The starting design is an antibody Fv whose heavy chain (HC) sits against acidic strands and loops of the Cyclobacteriaceae transcriptional regulator MraZ, while its light chain (LC) rests on the target's helices.

Target: MGMFNSRYECKVDAKGRLALPAKMKAAIPESNGVELILRQGDDGCLALYTQIEFKKLLHKVSALSDRDPVQRLIKRSFFESMTEVELDSAGRFLIPKTFSSWAGIEKDAILIGVGGFVEIWSPEKYRQNIVADQAELSKLMDQYLS

Starting design: VH: QVQLQESGPGLVKPSETLSLTCTVSGFSAEDQGVHWVRQAPGKGLEWLGVIRARRRTRYNTPFTSRLTISVDTSKNQFSLKLSSVTAADTAVYYCARLRSLGDAHWGQGTLVTVSS VL: EIVLTQSPDFQSVTPKEKVTITCRASQSVDLLLHWYQQKPDQSPKLLIKHDSILVSGIPSRFSGSGSGTDFTLTINSLEAEDAATYYCQQNYNLPLTFGQGTKLEIK

Here is the predicted structure of the unmutated complex.
Amino acid sequence: MGMFNSRYECKVDAKGRLALPAKMKAAIPESNGVELILRQGDDGCLALYTQIEFKKLLHKVSALSDRDPVQRLIKRSFFESMTEVELDSAGRFLIPKTFSSWAGIEKDAILIGVGGFVEIWSPEKYRQNIVADQAELSKLMDQYLS
Amino acid sequence: QVQLQESGPGLVKPSETLSLTCTVSGFSAEDQGVHWVRQAPGKGLEWLGVIRARRRTRYNTPFTSRLTISVDTSKNQFSLKLSSVTAADTAVYYCARLRSLGDAHWGQGTLVTVSS
Amino acid sequence: EIVLTQSPDFQSVTPKEKVTITCRASQSVDLLLHWYQQKPDQSPKLLIKHDSILVSGIPSRFSGSGSGTDFTLTINSLEAEDAATYYCQQNYNLPLTFGQGTKLEIK
């Protein structure tokens, strides 16, 4: 089981392709093949999953109750905000225009490994959604992990 | 627009090799693969195997010794070979693009009859 | 291998009636269960993907429901052109598998 970590500054080419950093590509199990799942993620980022990690998320969604209106809405909506992407031989994949526009991604992207999947951010949205101050981060960790 | 078209001989003799091609358009055979499915007359659908990007194949267990699926990326064509055929291999053969998120495109199918 | 068992095997129905076809999987396939329609001498046509999502261009009288192991295809007011064989299919794991089929005929 590979774990995605670290922060990478990457470029998106004129055709909308993004190359996975070598260490992220190496964390993908060979059994996965080249197909990954790209989803509209939290806080306006994109989320990129292996097949195994996608199935873990799918299982949680499929277990939601059809009797609850909110949970039923989640199940109905889940598949509409995602697509398959495939890595080429250079480790690049195409970000569809609807996804890049939604996330505000143009020429630059920040990739963040968050364990089970990769977040893909516009630099501007990334700055708005990170705790950069280590003292503040330590306080928050004490509050929620004690 | 994704399209798939199967072709091959309609009649194959017992013990010989059944050979089919699948010509695709709307996507590159270099980047995406296809599944092969067959249907015996009056019967259900039977998955034979898949070839994925970089020529990675997986075959259904009953066919592992007889089935070869391959690709010629320069022609945007996939191929299926089934050796040592019998009358039980008489079926309509389909190639299909079946994506992991449920999208599906099927060829028209081609009937292959195994008879002397 | 995930076995899909459909019920009934065949049904003769009157136009305008509600038709229900079931598919039971031998293990959970979560939401990755799809429904196909096949008319004679035609390739399978995808009706419903991911349990309940109607494919573009398919009439709204078709619907799907369920999750995990028990799934249902419903035709709410049968039309004459709905006479066909219907298959469920899972793509949760390889090998891909299909139900044995349900043939609908018009009285």

Numbering is sequential along each chain, and residues without HC or LC belong to the target. HC Leu101 lies among Ile37, Phe54 and Met82, HC Arg99 pairs with Glu35 and Glu84, and the LC covers Lys55, Leu58 and Phe79. All structures and binding changes here come from computation, not laboratory measurement. Each round mutates the parent sequence, the best design so far, and only improvements carry forward.

## Round 1

HC Ala53 touches Val34; LC Leu31 touches Leu58, Ser62 and Phe79. Does HC A53L + LC L31Q help, hurt or neither?

Prediction: Neutral. HC Leu53 meets Glu86, while LC Gln31 keeps Phe79 and hydrogen-bonds to Ser62. New contacts may offset losses, including HC Arg99's salt bridge to Glu35.

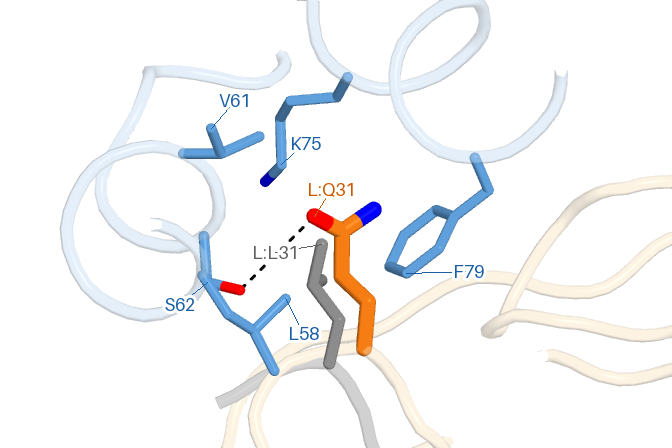
LC L31Q, old side chain gray and new orange, with target Leu58, Ser62 and Phe79 in blue. The close-ups each come from a single predicted structure, whose polar contacts are dashed; the discussion ignores those that don't recur across predictions.

## Round 2

LC Tyr92 lies against Lys55 and makes a backbone hydrogen bond to it. Does LC Y92T weaken the modelled interaction?

Prediction: Yes, greatly. No reliable pose emerges. Short, branched threonine probably cannot replace the ring's broad contact with the lysine.

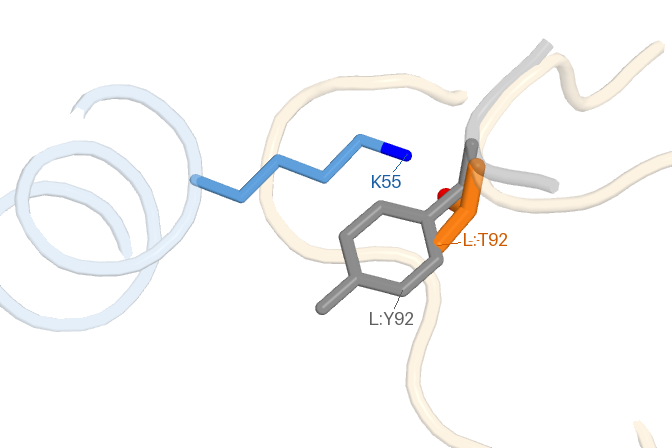
LC Y92T beside target Lys55.

## Round 3

LC Leu31 spans Leu58, Ser62 and Phe79. Is LC L31V expected to bind more strongly than the parent sequence?

Prediction: No, far more weakly. The binder cannot be placed with confidence. Since glutamine is tolerated in round 1's pair, reach may matter more than hydrophobicity.

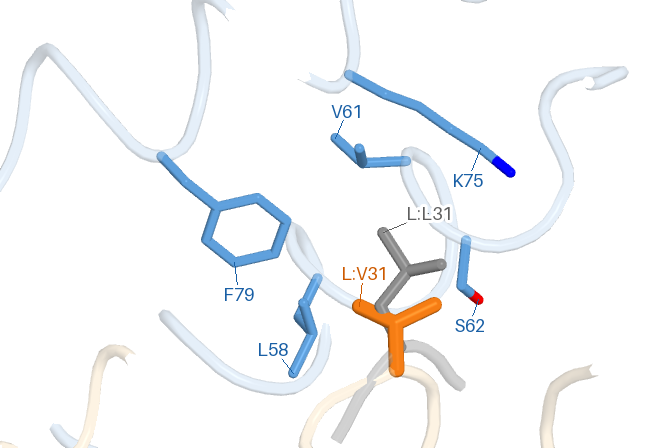
LC L31V near target Leu58, Ser62 and Phe79.

## Round 4

HC Ser100 hydrogen-bonds to Glu35 and Glu84; LC His50 touches Phe79. Is complex formation favoured or disfavoured by HC S100V + LC H50M?

Prediction: Disfavoured. LC Met50 adds contact with Leu58, but HC Val100 keeps only the backbone bond to Glu84. Valine may crowd this polar spot, though neither mutation is tested alone.

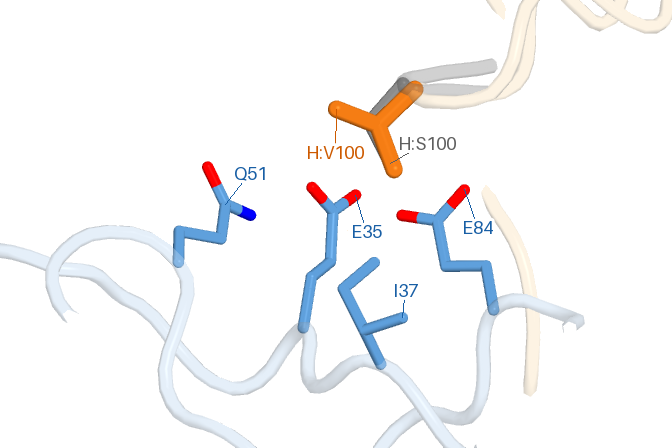
HC S100V among target Glu35, Gln51 and Glu84.

## Round 5

HC Gln32 rests on Glu86; LC Asp51 has no consistent target contact. Which way, if any, does HC Q32Y + LC D51A move predicted binding?

Prediction: Upward, and both join the parent sequence. HC Tyr32 still meets Glu86 and LC Ala51 remains unengaged, but the pose shifts. HC Glu30 and HC Asp31 now form salt bridges with Arg17, the latter also touching Leu94. These contacts plausibly explain the gain, which cannot be assigned to either mutation.

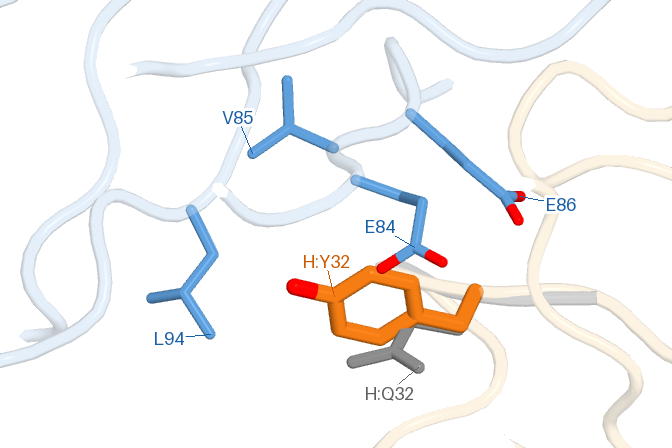
HC Q32Y near target Glu86 and Leu94, with the old binder laid onto the new pose.

## Round 6

HC Arg54 touches Asp88 and bonds backbone to backbone with Leu87. How does HC R54N rate: helpful, harmful or neutral?

Prediction: It helps greatly and enters the parent sequence. Asparagine makes the same contacts, so these do not explain the gain. Perhaps arginine's length or charge is a liability here.

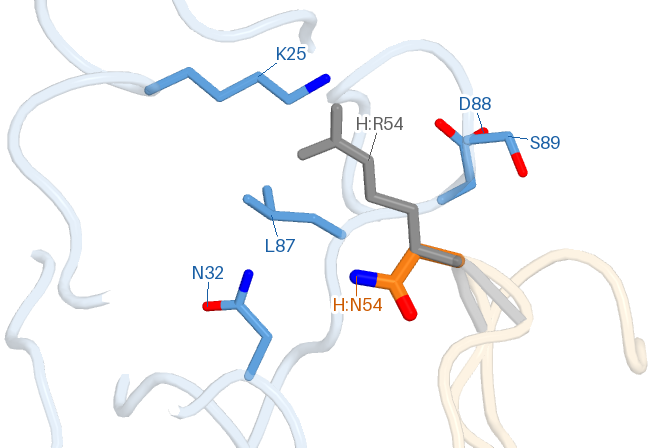
HC R54N near target Lys25, Leu87 and Asp88.

## Round 7

HC Glu30 pairs with Arg17; HC Asn54 contacts Leu87 and Asp88. Does HC E30D + HC N54G weaken the computed interaction?

Prediction: No, it is essentially unaffected. Both new residues only graze the target, but HC Arg56 picks up the Leu87 backbone, possibly compensating.

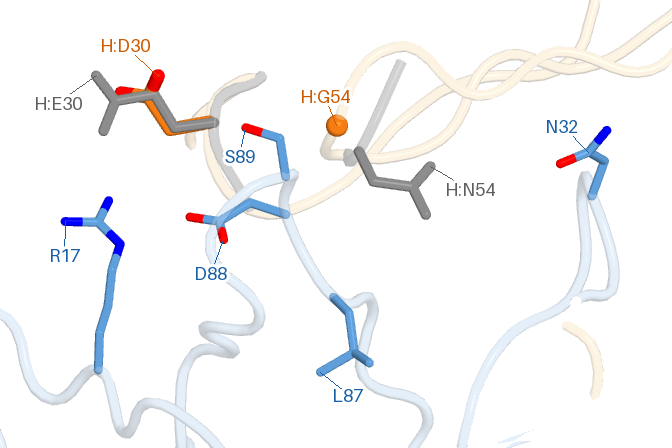
HC E30D + HC N54G near target Arg17, Leu87 and Asp88.

## Round 8

HC Ser100 now hydrogen-bonds to Glu35, Gln51 and Glu84. Is HC S100G a stronger predicted binder than the parent sequence?

Prediction: No, equivalent. Glycine retains only the backbone bond to Glu84, suggesting that serine's hydroxyl is dispensable.

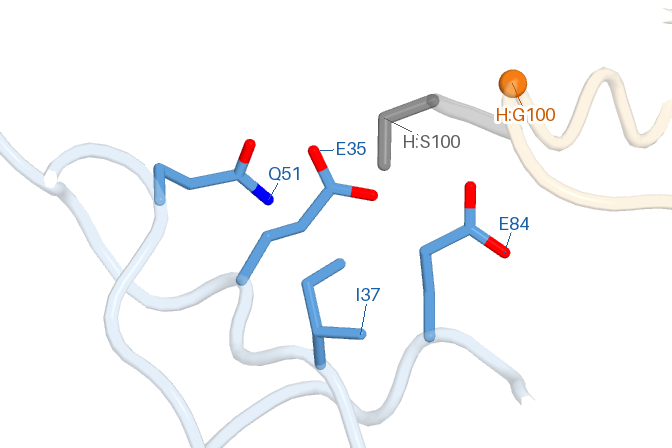
HC S100G among target Glu35, Gln51 and Glu84.

## Round 9

HC Arg52 forms salt bridges with Glu35 and Glu86 and contacts Gly33 and Val34. Does HC R52K favour or disfavour the complex?

Prediction: Neither. Lysine touches only Val34. The bridges may be worth little overall, since pairing charges means stripping away their water.

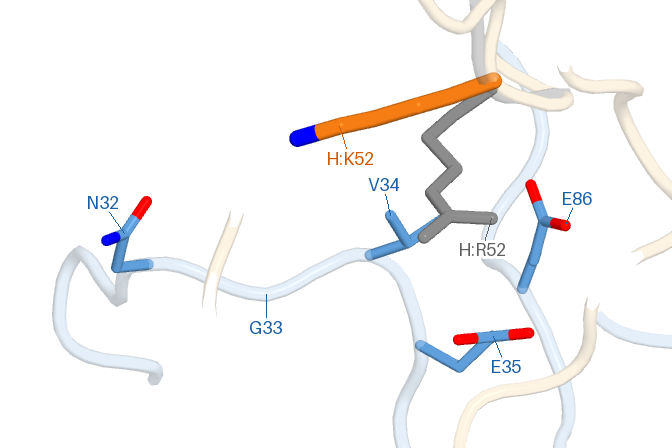
HC R52K beside target Val34, Glu35 and Glu86.

## Round 10

HC Asp31 contacts Arg17 and Leu94; HC Ala53 touches Asp88 and makes a backbone bond to Glu86. Where does HC D31S + HC A53N move modelled binding?

Prediction: Downward. HC Ser31 keeps Leu94 but loses the Arg17 salt bridge. HC Asn53 preserves alanine's contacts, yet HC Asn54 loses its bond to Leu87. Either loss could contribute.

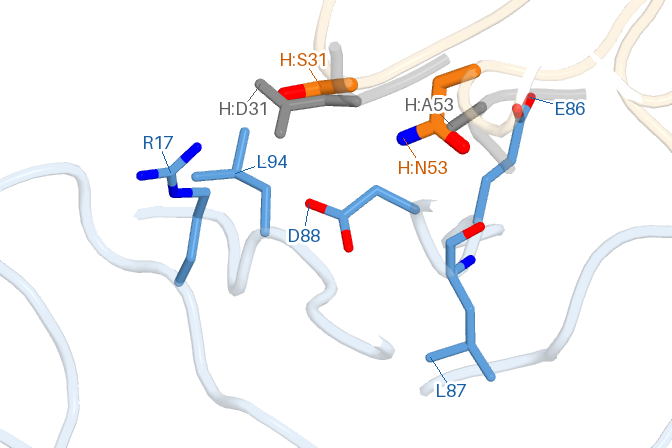
HC D31S + HC A53N near target Arg17, Glu86 and Asp88.

## Round 11

HC Gly102 brushes Glu84; LC Asp30 touches Leu58 and hydrogen-bonds to His59 and Ser62. Does HC G102T + LC D30S help, hurt or neither?

Prediction: Neutral. HC Thr102 reaches Thr83, while LC Ser30 keeps only Leu58. Added packing may balance the lost hydrogen bonds.

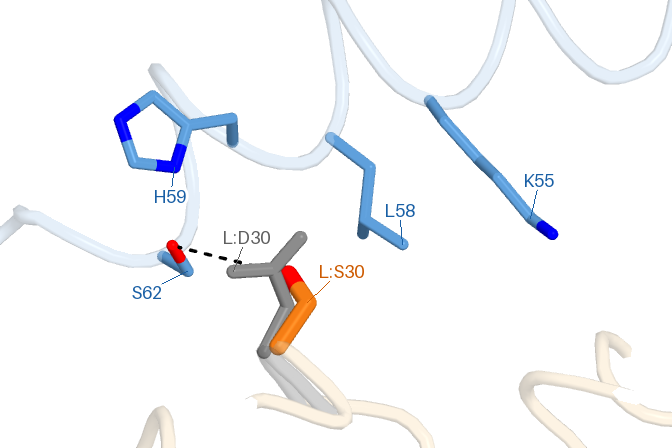
LC D30S beside target Leu58, His59 and Ser62.

## Round 12

HC Asp31 meets Arg17 and Leu94, and HC Ala53 meets Glu86 and Asp88. Does HC D31I + HC A53Y weaken the predicted interaction?

Prediction: Yes, severely. HC Tyr53 lies along Glu86 to Asp88 and bonds to Leu87's backbone, but HC Ile31 scarcely reaches Glu86, and both Arg17 salt bridges vanish. Lost charge, added bulk or both may be responsible.

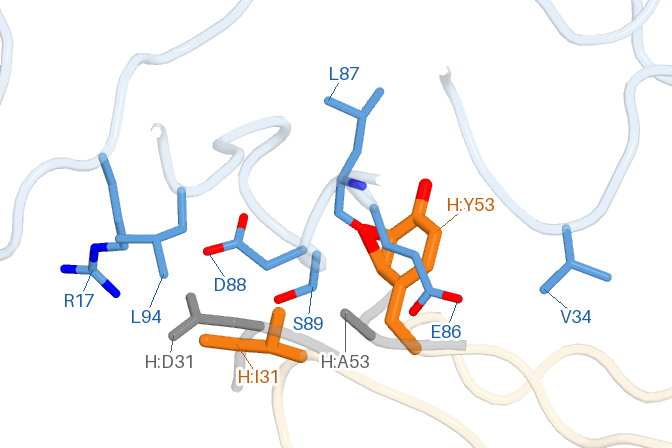
HC D31I + HC A53Y near target Arg17, Glu86, Leu87 and Asp88.

## Round 13

HC Ala53 sits against Glu86 and Asp88. Is HC A53N alone expected to bind more strongly than the parent sequence?

Prediction: No, more weakly. Its own contacts persist, but the backbone bond between HC Asn54 and Leu87 disappears again. Asparagine seems to disturb its neighbour, which could also account for round 10.

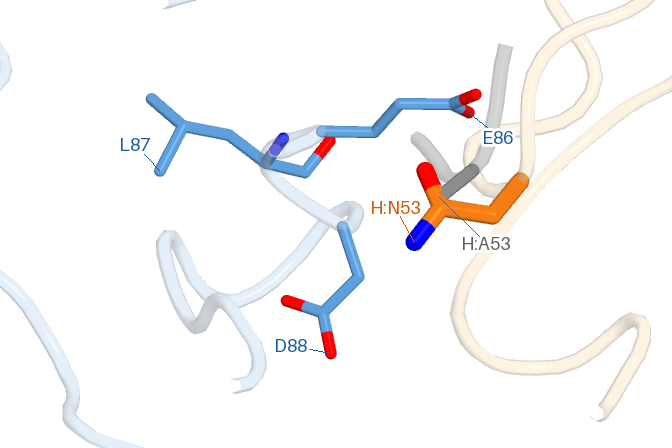
HC A53N beside target Glu86, Leu87 and Asp88.

## Round 14

LC His50 leans on Phe79. Is complex formation favoured or disfavoured by LC H50L?

Prediction: Neither. Leucine also meets Phe79, so simple packing apparently suffices without histidine's ring.

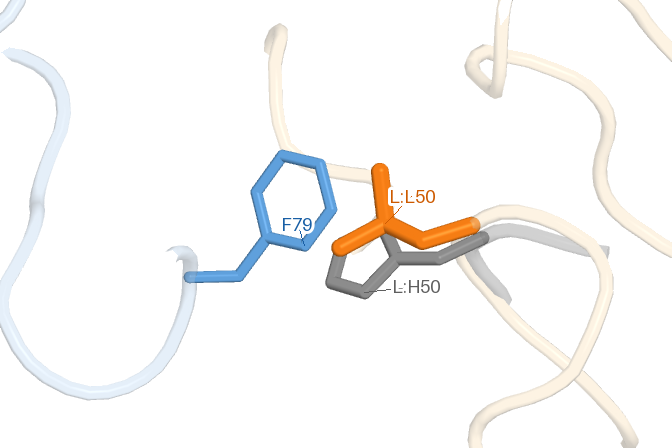
LC H50L beside target Phe79.

## Round 15

HC Arg52 bridges Glu35 and Glu86; HC Leu101 contacts Ile37, Phe54, Phe79 and Met82 to Glu84. Which way does HC R52K + HC L101F move computed binding?

Prediction: It stays about level. HC Lys52 pairs with Glu35. HC Phe101 loses Met82, Thr83 and the backbone bond to Glu84, but keeping Ile37, Phe54 and Phe79 may be enough.

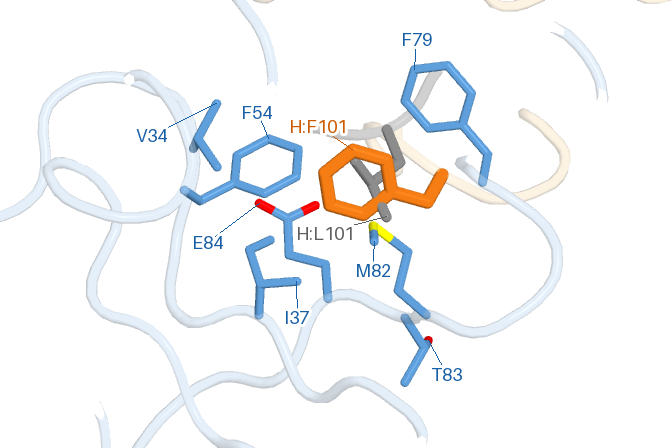
HC L101F among target Ile37, Phe54, Phe79 and Met82.

## Round 16

HC Tyr32 rests on Glu86; HC Ser100 bonds to Glu35, Gln51 and Glu84. Is HC Y32N + HC S100H helpful, harmful or neutral?

Prediction: Harmful. HC Asn32 hardly meets Glu86, HC His100 contacts Gln51 and Glu84 but loses Glu35, and HC Arg52 releases Glu86. Lost aromatic packing or crowding by histidine could explain the decline.

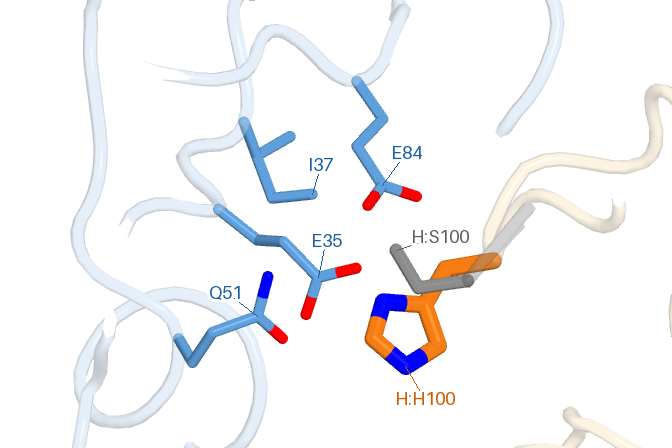
HC S100H among target Glu35, Gln51 and Glu84.

## Round 17

HC Arg52 engages Gly33, Val34, Glu35 and Glu86. Does HC R52V weaken the modelled interaction?

Prediction: No, it is essentially unchanged. Valine touches only Val34, suggesting that this position needs no positive charge.

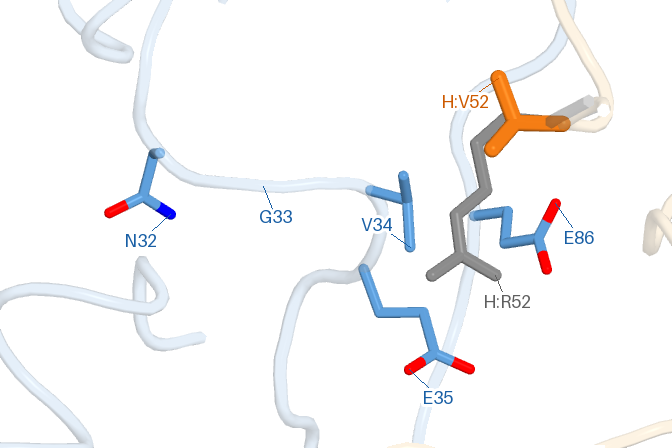
HC R52V beside target Val34, Glu35 and Glu86.

## The best design and what MraZ favours

The top-ranked variant carries HC Q32Y + HC R54N + LC D51A. It is predicted to bind far better than the start, with a confidently modelled interface.

Final design: VH: QVQLQESGPGLVKPSETLSLTCTVSGFSAEDYGVHWVRQAPGKGLEWLGVIRANRRTRYNTPFTSRLTISVDTSKNQFSLKLSSVTAADTAVYYCARLRSLGDAHWGQGTLVTVSS VL: EIVLTQSPDFQSVTPKEKVTITCRASQSVDLLLHWYQQKPDQSPKLLIKHASILVSGIPSRFSGSGSGTDFTLTINSLEAEDAATYYCQQNYNLPLTFGQGTKLEIK

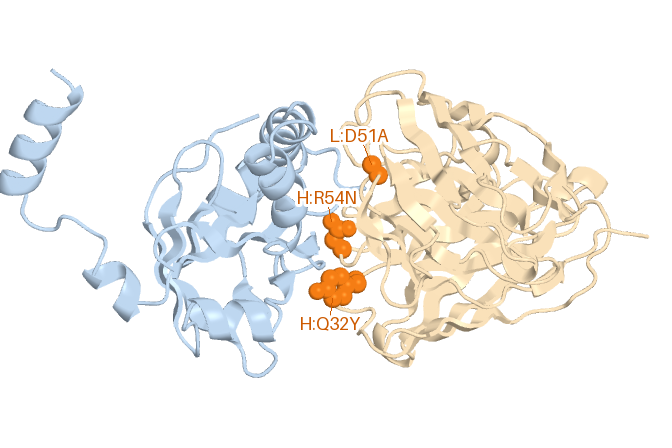
The final complex, target pale blue and binder pale orange, with side chains that differ from the start as orange spheres.

The predictions favour a large hydrophobic residue at HC 101 against Ile37, Phe54 and Phe79. On the helices they favour tyrosine at LC 92 over Lys55 and leucine's reach at LC 31. Short, branched replacements at these two LC positions are very costly.

Around Glu86 to Asp88, they favour tyrosine at HC 32 (introduced together with alanine at LC 51), alanine at HC 53 in the final pose, and a compact residue such as asparagine instead of arginine at HC 54. They also appear to favour acidic residues at HC 30 and HC 31 facing Arg17, and a small residue at HC 100, though that evidence comes largely from paired mutations. HC 52 and LC 50 tolerate nonpolar replacements. Despite the acidic surface, the predictions favour fit over positive charge in the HC 52 to 54 loop.